# Side-chain replacements in a minibinder for a Paraburkholderia response regulator

The target is a response regulator from Paraburkholderia, possibly just one domain of it.

Target sequence: MGRRIAIAQTRLMDQSFAKLPVYVIEDSALVLRQLVALVRATGLAEVVGTADDANKALSDIASLRPDVVLIDLHLRVGSGMDVIAGMKQAGCPAISIALTNHATQMVRDAACAAGVDYFYDKTSEFMLAIARIGEIARARVAREDRH

Starting binder: MSSEEIYKKLKKIERKLERLAEREGNPADEVALPMGLLSIQSFLDSFDDFSPEEVKDKIRKVIKVMREAAKEAKNFSKELEKIVKPLEEILEKV

Predicted starting complex, target first:
């Protein structure tokens, strides 16, 4: 069934519920623009904040309390690994999704060891990350409907 | 082909996609164009990090995504065509 039909139906339901809050960590303005567009196109999630460095990200995450954090592991200032580790140390309940241009087995193993929930290649697998965000959003709505 | 020549060709393609996304009156696919742009922009952002063999692998990945994006654009067109027939049926009854 077409993704756009499902998105339209979800948008009608979402007028009754808050959209899934997503925080995005990405230091390329061009890439960030596309990530934000794709998150919004789900109709299920909204971007509540962005950062291009690890320290700002950790401060914002503590304050905004997003449900999902989308993390570029390769930042010009700081490291996405530092964000994963900081979230774990703080006991942050947000689901962490890593994106990286350097999706080698070594980087994947390190991110998993640091406690990341999902890991995707930024060049070719970002739509799997977007699909995951949609799944998390739908699961949240389903739990709310049972109550 | 040199690394510099590869980068310049990829940058030209990326700029062409940006112009397609900005065309007035084009309801740019909310998914297909951002997919293509994200893939090539992600690769270009870290281009200098990659060996020639890694560049080949990344180009294959970008091509795969461009084909997926093209399929998304065709699927959207197909979904709109499915709406035409119900509208024609309504028109016949008016």
């Amino acid at each position: 069934m077409g993704r756009r039909i499902a998105i339209a139906q979800t948008r009608l339901m979402d007028q009754s519920f808050a959209k899934l809050p997503v925080y995005v960590i990405e230091d390329s303005a061009l890439v960030l623009r596309q990530l934000v567009a794709l998150v919004r196109a789900t109709g299920l999630a909204e971007v509540v904040g962005t950062a291009d460095d690890a320290n700002k990200a950790l401060s914002d995450i503590a304050s905004l309390r997003p449900d999902v954090v989308l993390i570029d592991l390769h930042l010009r200032v700081g490291s996405g690994m530092d964000v994963i580790a900081g979230m774990k140390q703080a006991g942050c309940p947000a689901i962490s999704i890593a994106l990286t241009n350097h999706a080698t087995q070594m980087v994947r193993d390190a991110a998993c060891a640091a406690g990341v929930d999902y890991f995707y290649d930024k060049t070719s697998e970002f739509m799997l990350a977007i699909a995951r965000i949609g799944e998390i959003a739908r699961a949240r709505v389903a739990r709310e409907d049972r109550h | 082909m040199s690394s510099e020549e590869i980068y310049k060709k990829l940058k030209k393609i990326e700029r062409k996609l940006e112009r397609l996304a900005e065309r007035e009156g084009n309801p740019a696919d909310e998914v297909a164009l951002p997919m293509g742009l994200l893939s090539i922009q992600s690769f270009l952002d870290s281009f200098d990090d990659f060996s020639p063999e890694e560049v080949k692998d990344k180009i294959r990945k970008v091509i795969k995504v461009m084909r997926e994006a093209a399929k998304e654009a065709k699927n959207f067109s197909k979904e709109l065509e499915k709406i035409v027939k119900p509208l024609e049926e309504i028109l016949e009854k008016v």

Every structure and outcome here is a computed prediction, and nothing was measured in a laboratory.

## 1. E18V+R19K

In the binder's first helix, E18 grazes target L30, while R19 has no lasting contact. What happens to binding with E18V+R19K?

It likely goes down. Neither new residue keeps a steady hold on the target. Valine favors helices less than glutamate does, which may matter, but the contacts explain little.

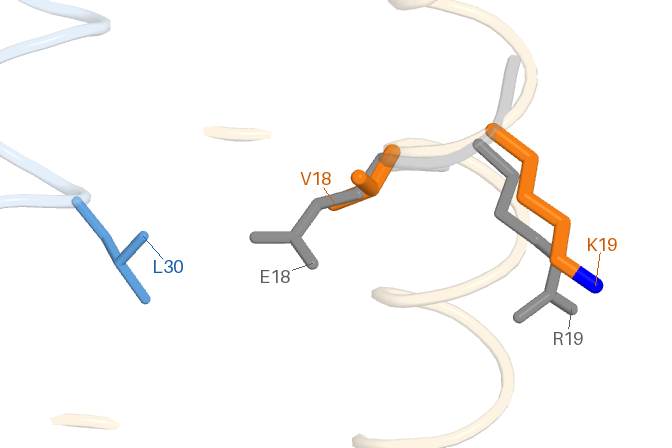
E18V+R19K near target L30, with old side chains gray, new ones orange and target residues blue. The close-ups each come from a single predicted structure, whose polar contacts are dashed; the description keeps to bonds found in a majority of the models.

## 2. V31I+L37F

In the binder's second helix, V31 brushes target L38, A41 and M127, and L37 rests against target Q34. In short, what is the expected effect of V31I+L37F?

It is expected to diminish binding. Both larger residues keep the same partners. Elsewhere, binder Q41 loses its hydrogen bond to target Q34, while binder D45 gains one to target S28. The added bulk may unsettle the fit.

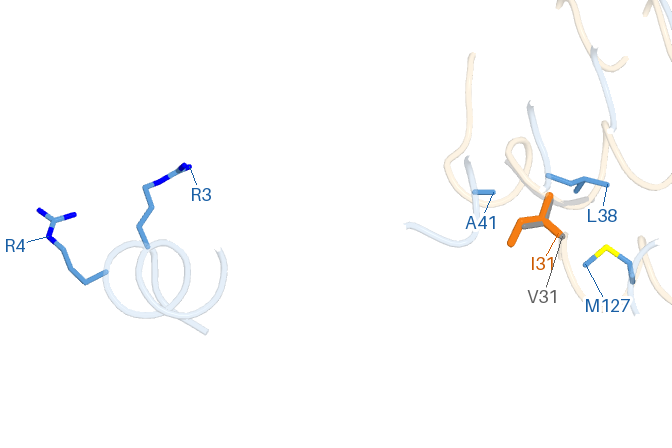
V31I with target L38, A41 and M127.

## 3. V31D+Q41Y

Binder V31 lies at the edge of a nonpolar patch. Binder Q41, also in helix 2, touches target L30 and hydrogen-bonds to target Q34. Would V31D+Q41Y be a stronger or a weaker candidate?

Weaker, the prediction suggests. D31 loses touch with target M127, and Y41 meets target L30 and Q34 without the hydrogen bond. A charge beside nonpolar residues, or the bulky ring, could be responsible.

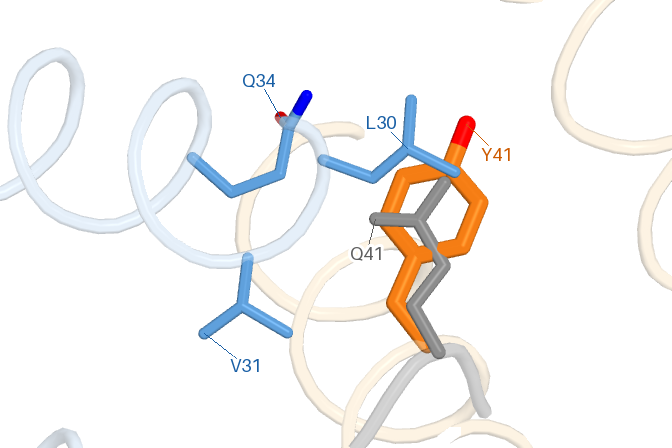
Q41Y with target L30, V31 and Q34.

## 4. L38V+E72I

Binder L38, in helix 2, nestles among target V31, Q34, L35 and F126. Binder E72, in helix 3, makes no steady contact. What is the expected affinity change for L38V+E72I?

A predicted increase, so this mutant becomes the working design. V38 keeps these partners except target V31, and I72 stays off the interface. Binder Q41 loses its hydrogen bond, while binder D45 bonds to target S28 and moves away from the like charge of target D27. Valine may seat the helix better, although these same shifts accompany the poorer mutant 2.

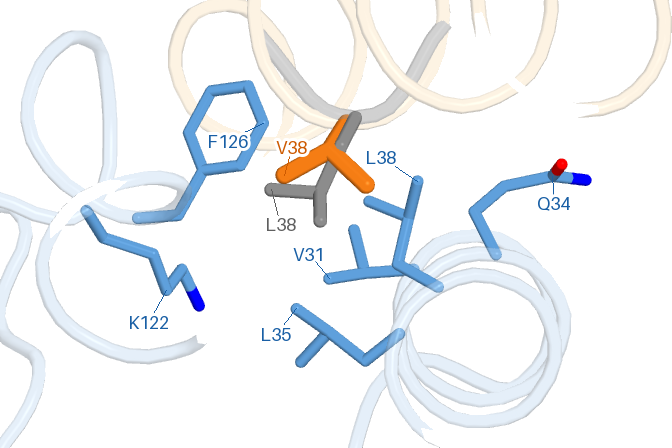
L38V with target V31, Q34, L35 and F126.

## 5. A21S+Q41G

Binder A21, in helix 1, has no regular target partner, and Q41 now just leans on target L30. Would you expect A21S+Q41G to help the binder engage?

Yes, it is predicted to help, and both replacements join the working design. S21 remains out of contact and G41 skims target V31, while binder E14 and E18 settle against target L30. Removing the glutamine side chain may make room for helix 1.

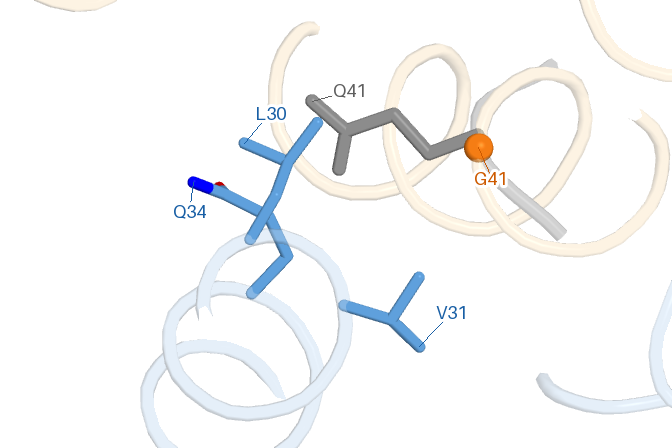
Q41G with target L30, V31 and Q34.

## 6. P34A+K58Q

Binder P34, in helix 2, touches target Q34 and L38. Binder K58, in helix 3, forms a salt bridge with target D121 and hydrogen-bonds to target T123 and the N101 backbone. What happens to binding with P34A+K58Q?

It likely goes up sharply, making this the working design. A34 keeps proline's partners. Q58 retains only target T123, while binder K61 moves against target D121 and T123. Alanine restores the backbone NH that proline lacks and may steady the helix, though either replacement could contribute.

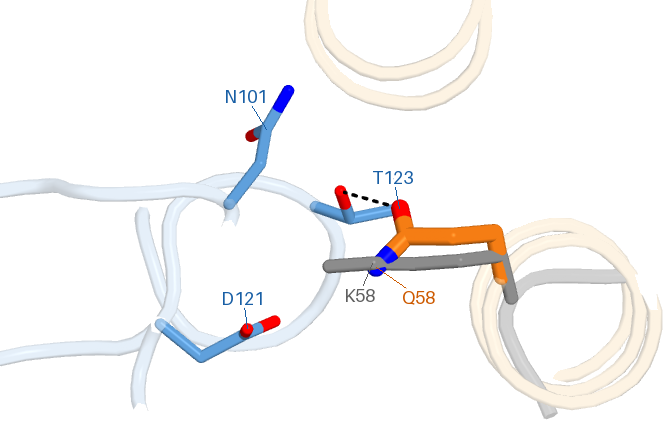
K58Q with target N101, D121 and T123.

## 7. A34P+S46A

Binder A34 meets target Q34 and L38, and S46, farther along helix 2, hydrogen-bonds to target N101. Briefly, what should A34P+S46A do?

It is expected to diminish binding greatly. P34 additionally reaches target A37, but A46 touches target N101 without bonding, and binder D49 slips off target H102. The missing hydroxyl and the returning proline are both plausible causes.

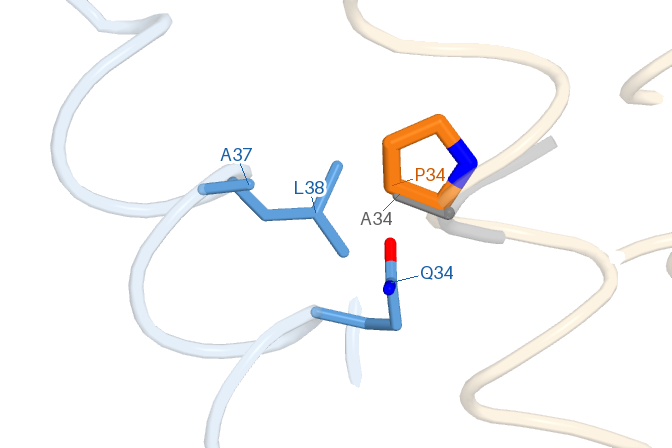
A34P with target Q34, A37 and L38.

## 8. D49Y+K61T

Binder D49, late in helix 2, hydrogen-bonds to target H74 and lies against H102. Binder K61, in helix 3, spans target D121, T123 and S124, forming a salt bridge with D121. Is D49Y+K61T a stronger or a weaker candidate?

Weaker, by prediction. Y49 keeps only target H102, T61 loses target D121, and binder V65 lifts off target S124 and F126. Threonine's short, neutral side chain probably cannot stand in for lysine, and the lost bond at 49 may add to the cost.

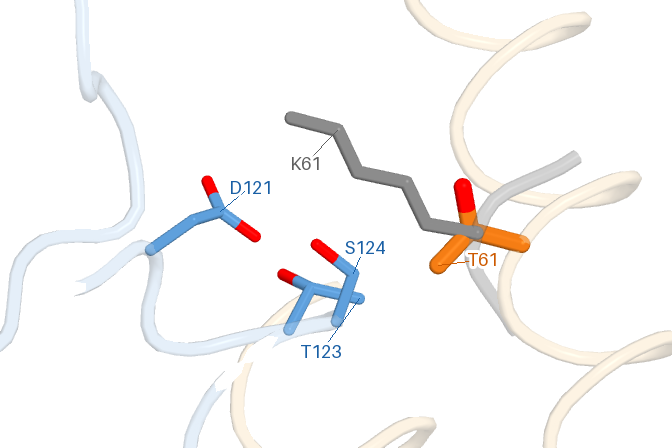
K61T with target D121, T123 and S124.

## 9. S39R+F43I

In the binder's helix 2, S39 hydrogen-bonds to the backbone of target T123 and touches F126. Binder F43 grazes target N101 and T123. What affinity change is expected for S39R+F43I?

A large predicted decrease. The mutant cannot be placed reliably on the target, so its contacts are unknown. Arginine may be too long for serine's niche, or losing phenylalanine may disturb the binder's own packing.

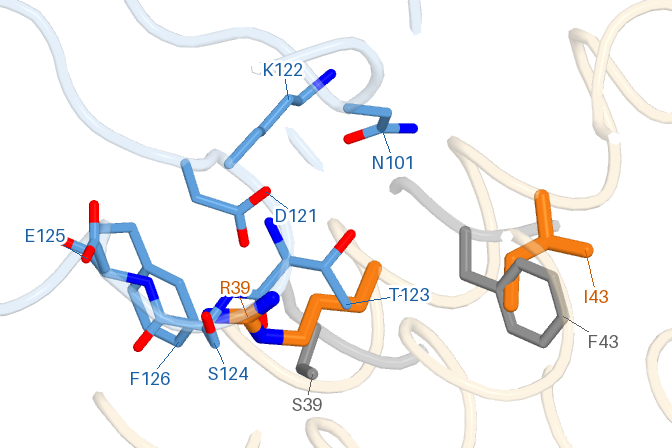
S39R+F43I overlaid on the working design's pose, with target N101 and D121 through F126.

## 10. A34N+S42N

Binder A34 sits against target Q34 and L38. Binder S42, midway along helix 2, touches target K122 and shares a backbone hydrogen bond with N101. Should A34N+S42N help engagement?

No, it is predicted to hinder it severely. N42 adds a hydrogen bond to target K122 and contact with V31, but N34 loses target Q34. Binder L37 and D49 also pull away from target L30 and H102, respectively. Larger side chains may prop the helix away from the surface.

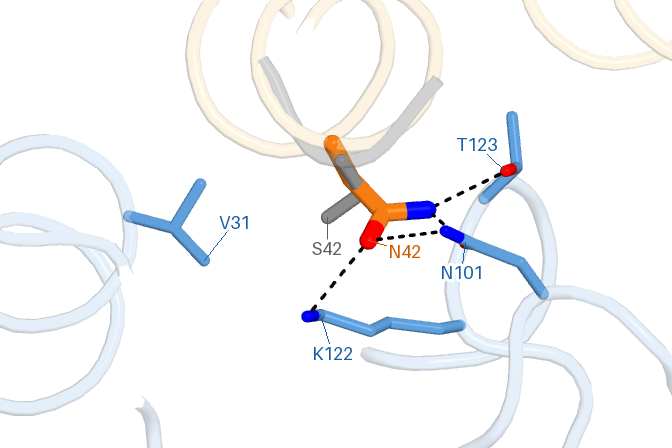
S42N with target V31, N101, K122 and T123.

## 11. E14D+A34M

Binder E14, in helix 1, rests on target L30, and binder A34 on target Q34 and L38. What happens to binding with E14D+A34M?

It likely goes down. The shorter D14 scarcely reaches target L30, and M34 trades target Q34 for A37. Binder L37 and D49 lose the same contacts as in mutant 10, hinting that bulk at 34 shifts the helix.

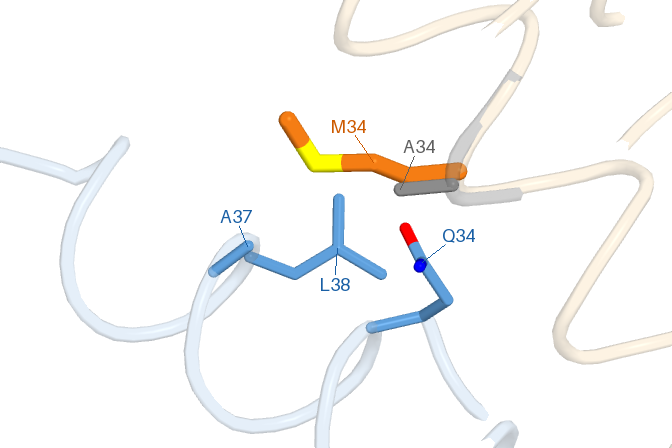
A34M with target Q34, A37 and L38.

## 12. M35F+D49A

Binder M35, in helix 2, covers target F126 and M127, while D49 engages target H74 and H102. What is expected of M35F+D49A?

It is expected to diminish binding substantially. F35 keeps methionine's partners and adds target L38, but A49 loses the hydrogen bond and hardly meets target H102. The rigid ring may fit less well than flexible methionine, or the histidines may need a polar partner.

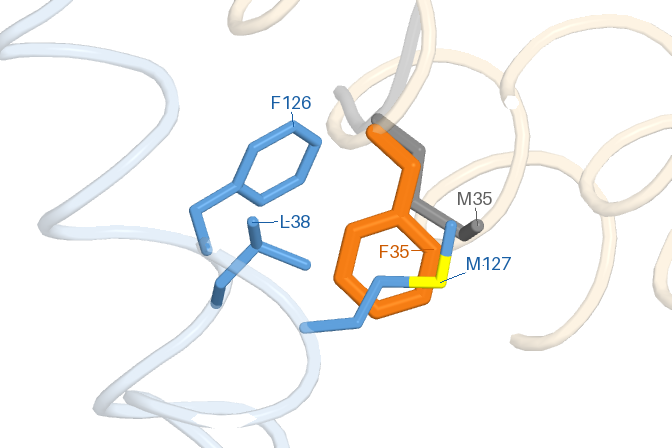
M35F with target L38, F126 and M127.

## 13. K61V+V62A

In the binder's helix 3, K61 pairs with target D121 and touches T123 and S124. Binder V62 brushes target T123. Would K61V+V62A be a stronger or a weaker candidate?

Weaker, the modelling suggests. V61 keeps only target S124, A62 loses contact, and binder S39 gives up its bond to the target T123 backbone. As in mutant 8, lysine's reach and charge seem to be missed.

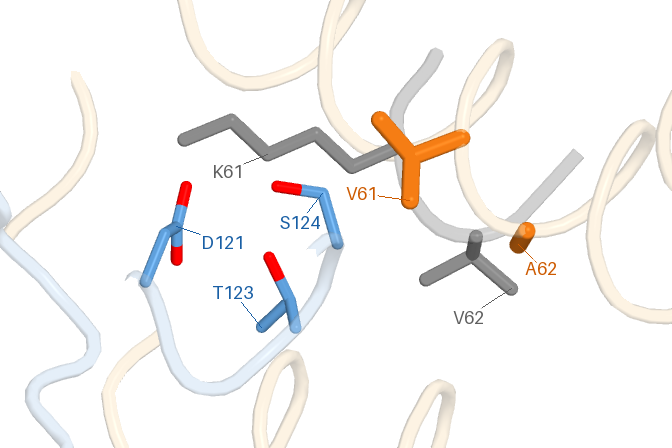
K61V+V62A with target D121, T123 and S124.

## 14. I6V+A34P

Binder I6, in helix 1, has no steady target contact, whereas A34 meets target Q34 and L38. What is the expected affinity change for I6V+A34P?

A predicted decrease. V6 stays off the interface and P34 keeps alanine's partners, so contacts offer no explanation. Together with mutants 6 and 7, this points toward a backbone cost for proline, although it is never changed alone.

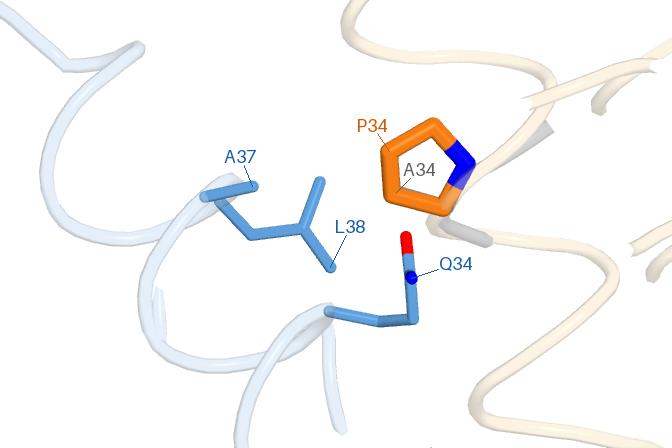
A34P with target Q34, A37 and L38.

## 15. E14L+S51N

Binder E14 lies against target L30, and S51, in the loop after helix 2, has no lasting partner. Would you expect E14L+S51N to help engagement?

No, predicted engagement seems unaffected, and the working design stays as it is. L14 still meets target L30, and N51 remains free. Position 14 apparently does not need its charge to cover a leucine.

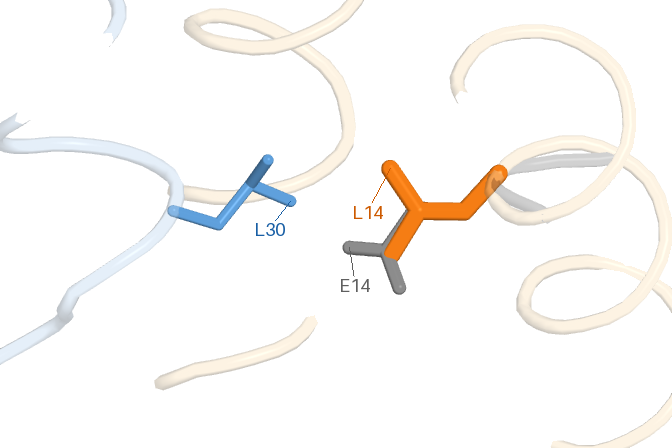
E14L with target L30.

## 16. M35V+V65D

Binder M35 touches target F126 and M127, and V65, in helix 3, touches target S124 and F126. What happens to binding with M35V+V65D?

It likely drops steeply. V35 no longer reaches target M127, D65 only skims target F126, and binder S39 loses its hydrogen bond. A shorter side chain and a new charge probably leave this hydrophobic patch poorly covered.

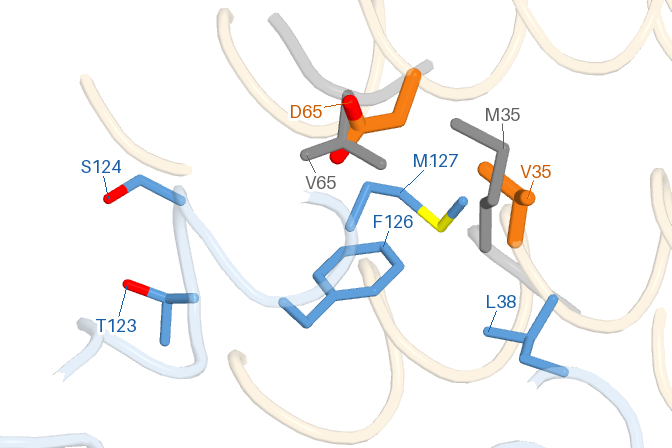
M35V+V65D with target L38, T123, S124, F126 and M127.

## 17. E14R+S42Q

Binder E14 contacts target L30, while S42 sits against target K122 and shares a backbone hydrogen bond with N101. Put briefly, what should E14R+S42Q do?

It is expected to diminish binding markedly. R14 keeps target L30, and Q42 hydrogen-bonds to target N101 and T123, yet binder E18 and L37 both leave target L30. As with asparagine, a larger residue at 42 may gain bonds at the expense of overall fit.

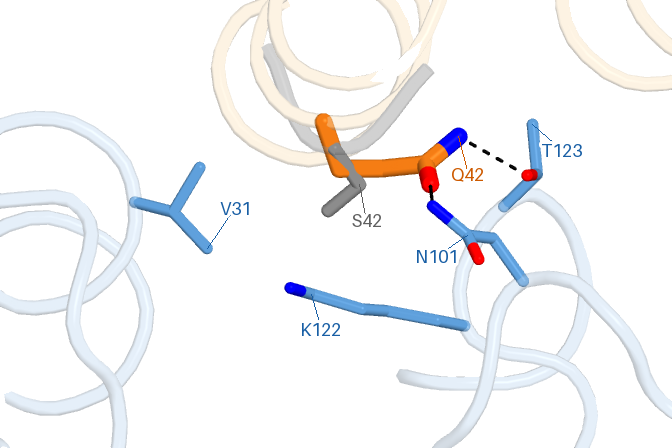
S42Q with target V31, N101, K122 and T123.

## 18. E18Y+D49T

Binder E18 rests on target L30, and D49 hydrogen-bonds to target H74 while touching H102. Is E18Y+D49T a stronger or a weaker candidate?

Neither; it is predicted to be about equivalent, so it is not carried forward. Y18 still covers target L30, and T49 hydrogen-bonds to target H102 instead. A small polar residue bonding to either histidine may suffice.

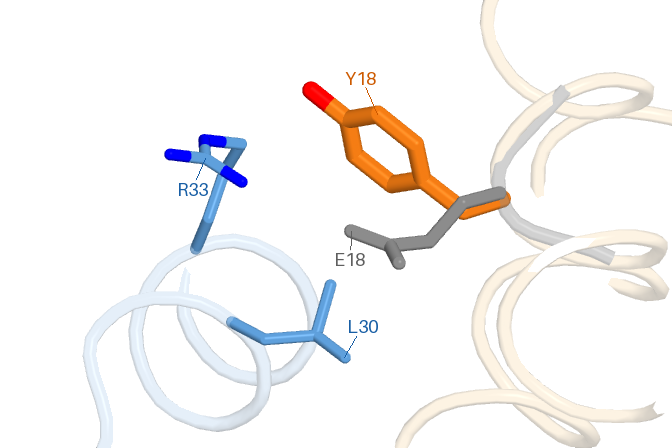
E18Y with target L30 and R33.

## What the target wants from a binder

The best design is mutant 6, which carries A21S+P34A+L38V+Q41G+K58Q+E72I and is predicted to bind far better than the start, with a confidently modelled interface.

Final binder: MSSEEIYKKLKKIERKLERLSEREGNPADEVALAMGLVSIGSFLDSFDDFSPEEVKDQIRKVIKVMREAAKIAKNFSKELEKIVKPLEEILEKV

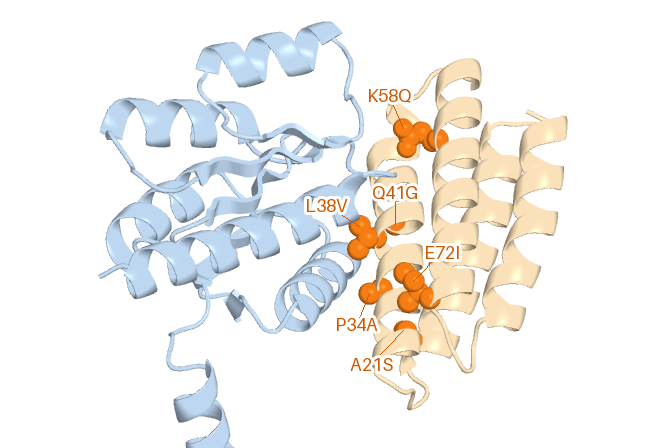
The whole final complex, with the target pale blue, the binder pale orange and side chains that differ from the start as orange spheres.

Replacements always come in pairs here, so individual preferences are inferences. The predictions favor a close-lying helix 2 with compact side chains: alanine at binder position 34, valine at 38, glycine at 41 and serines at 39, 42 and 46. Those serines meet the target's N101, K122 and T123. Binder M35, V38 and V65 provide nonpolar cover for target F126 and its neighbors.

Around this center, the predictions favor binder K61 opposite target D121, Q58 against target T123, and aspartate or threonine at 49 beside the target's histidines. Binder positions 14 and 18, over target L30, are more forgiving, accepting leucine and tyrosine, respectively.

The predictions argue against proline or bulk at binder position 34, larger residues at 39 and 42, shortening 35 or 61, removing the polar groups at 46 and 49, and placing acidic residues at 31 or 65. Extra contacts appear to be worth little when they disturb the seating of the helix.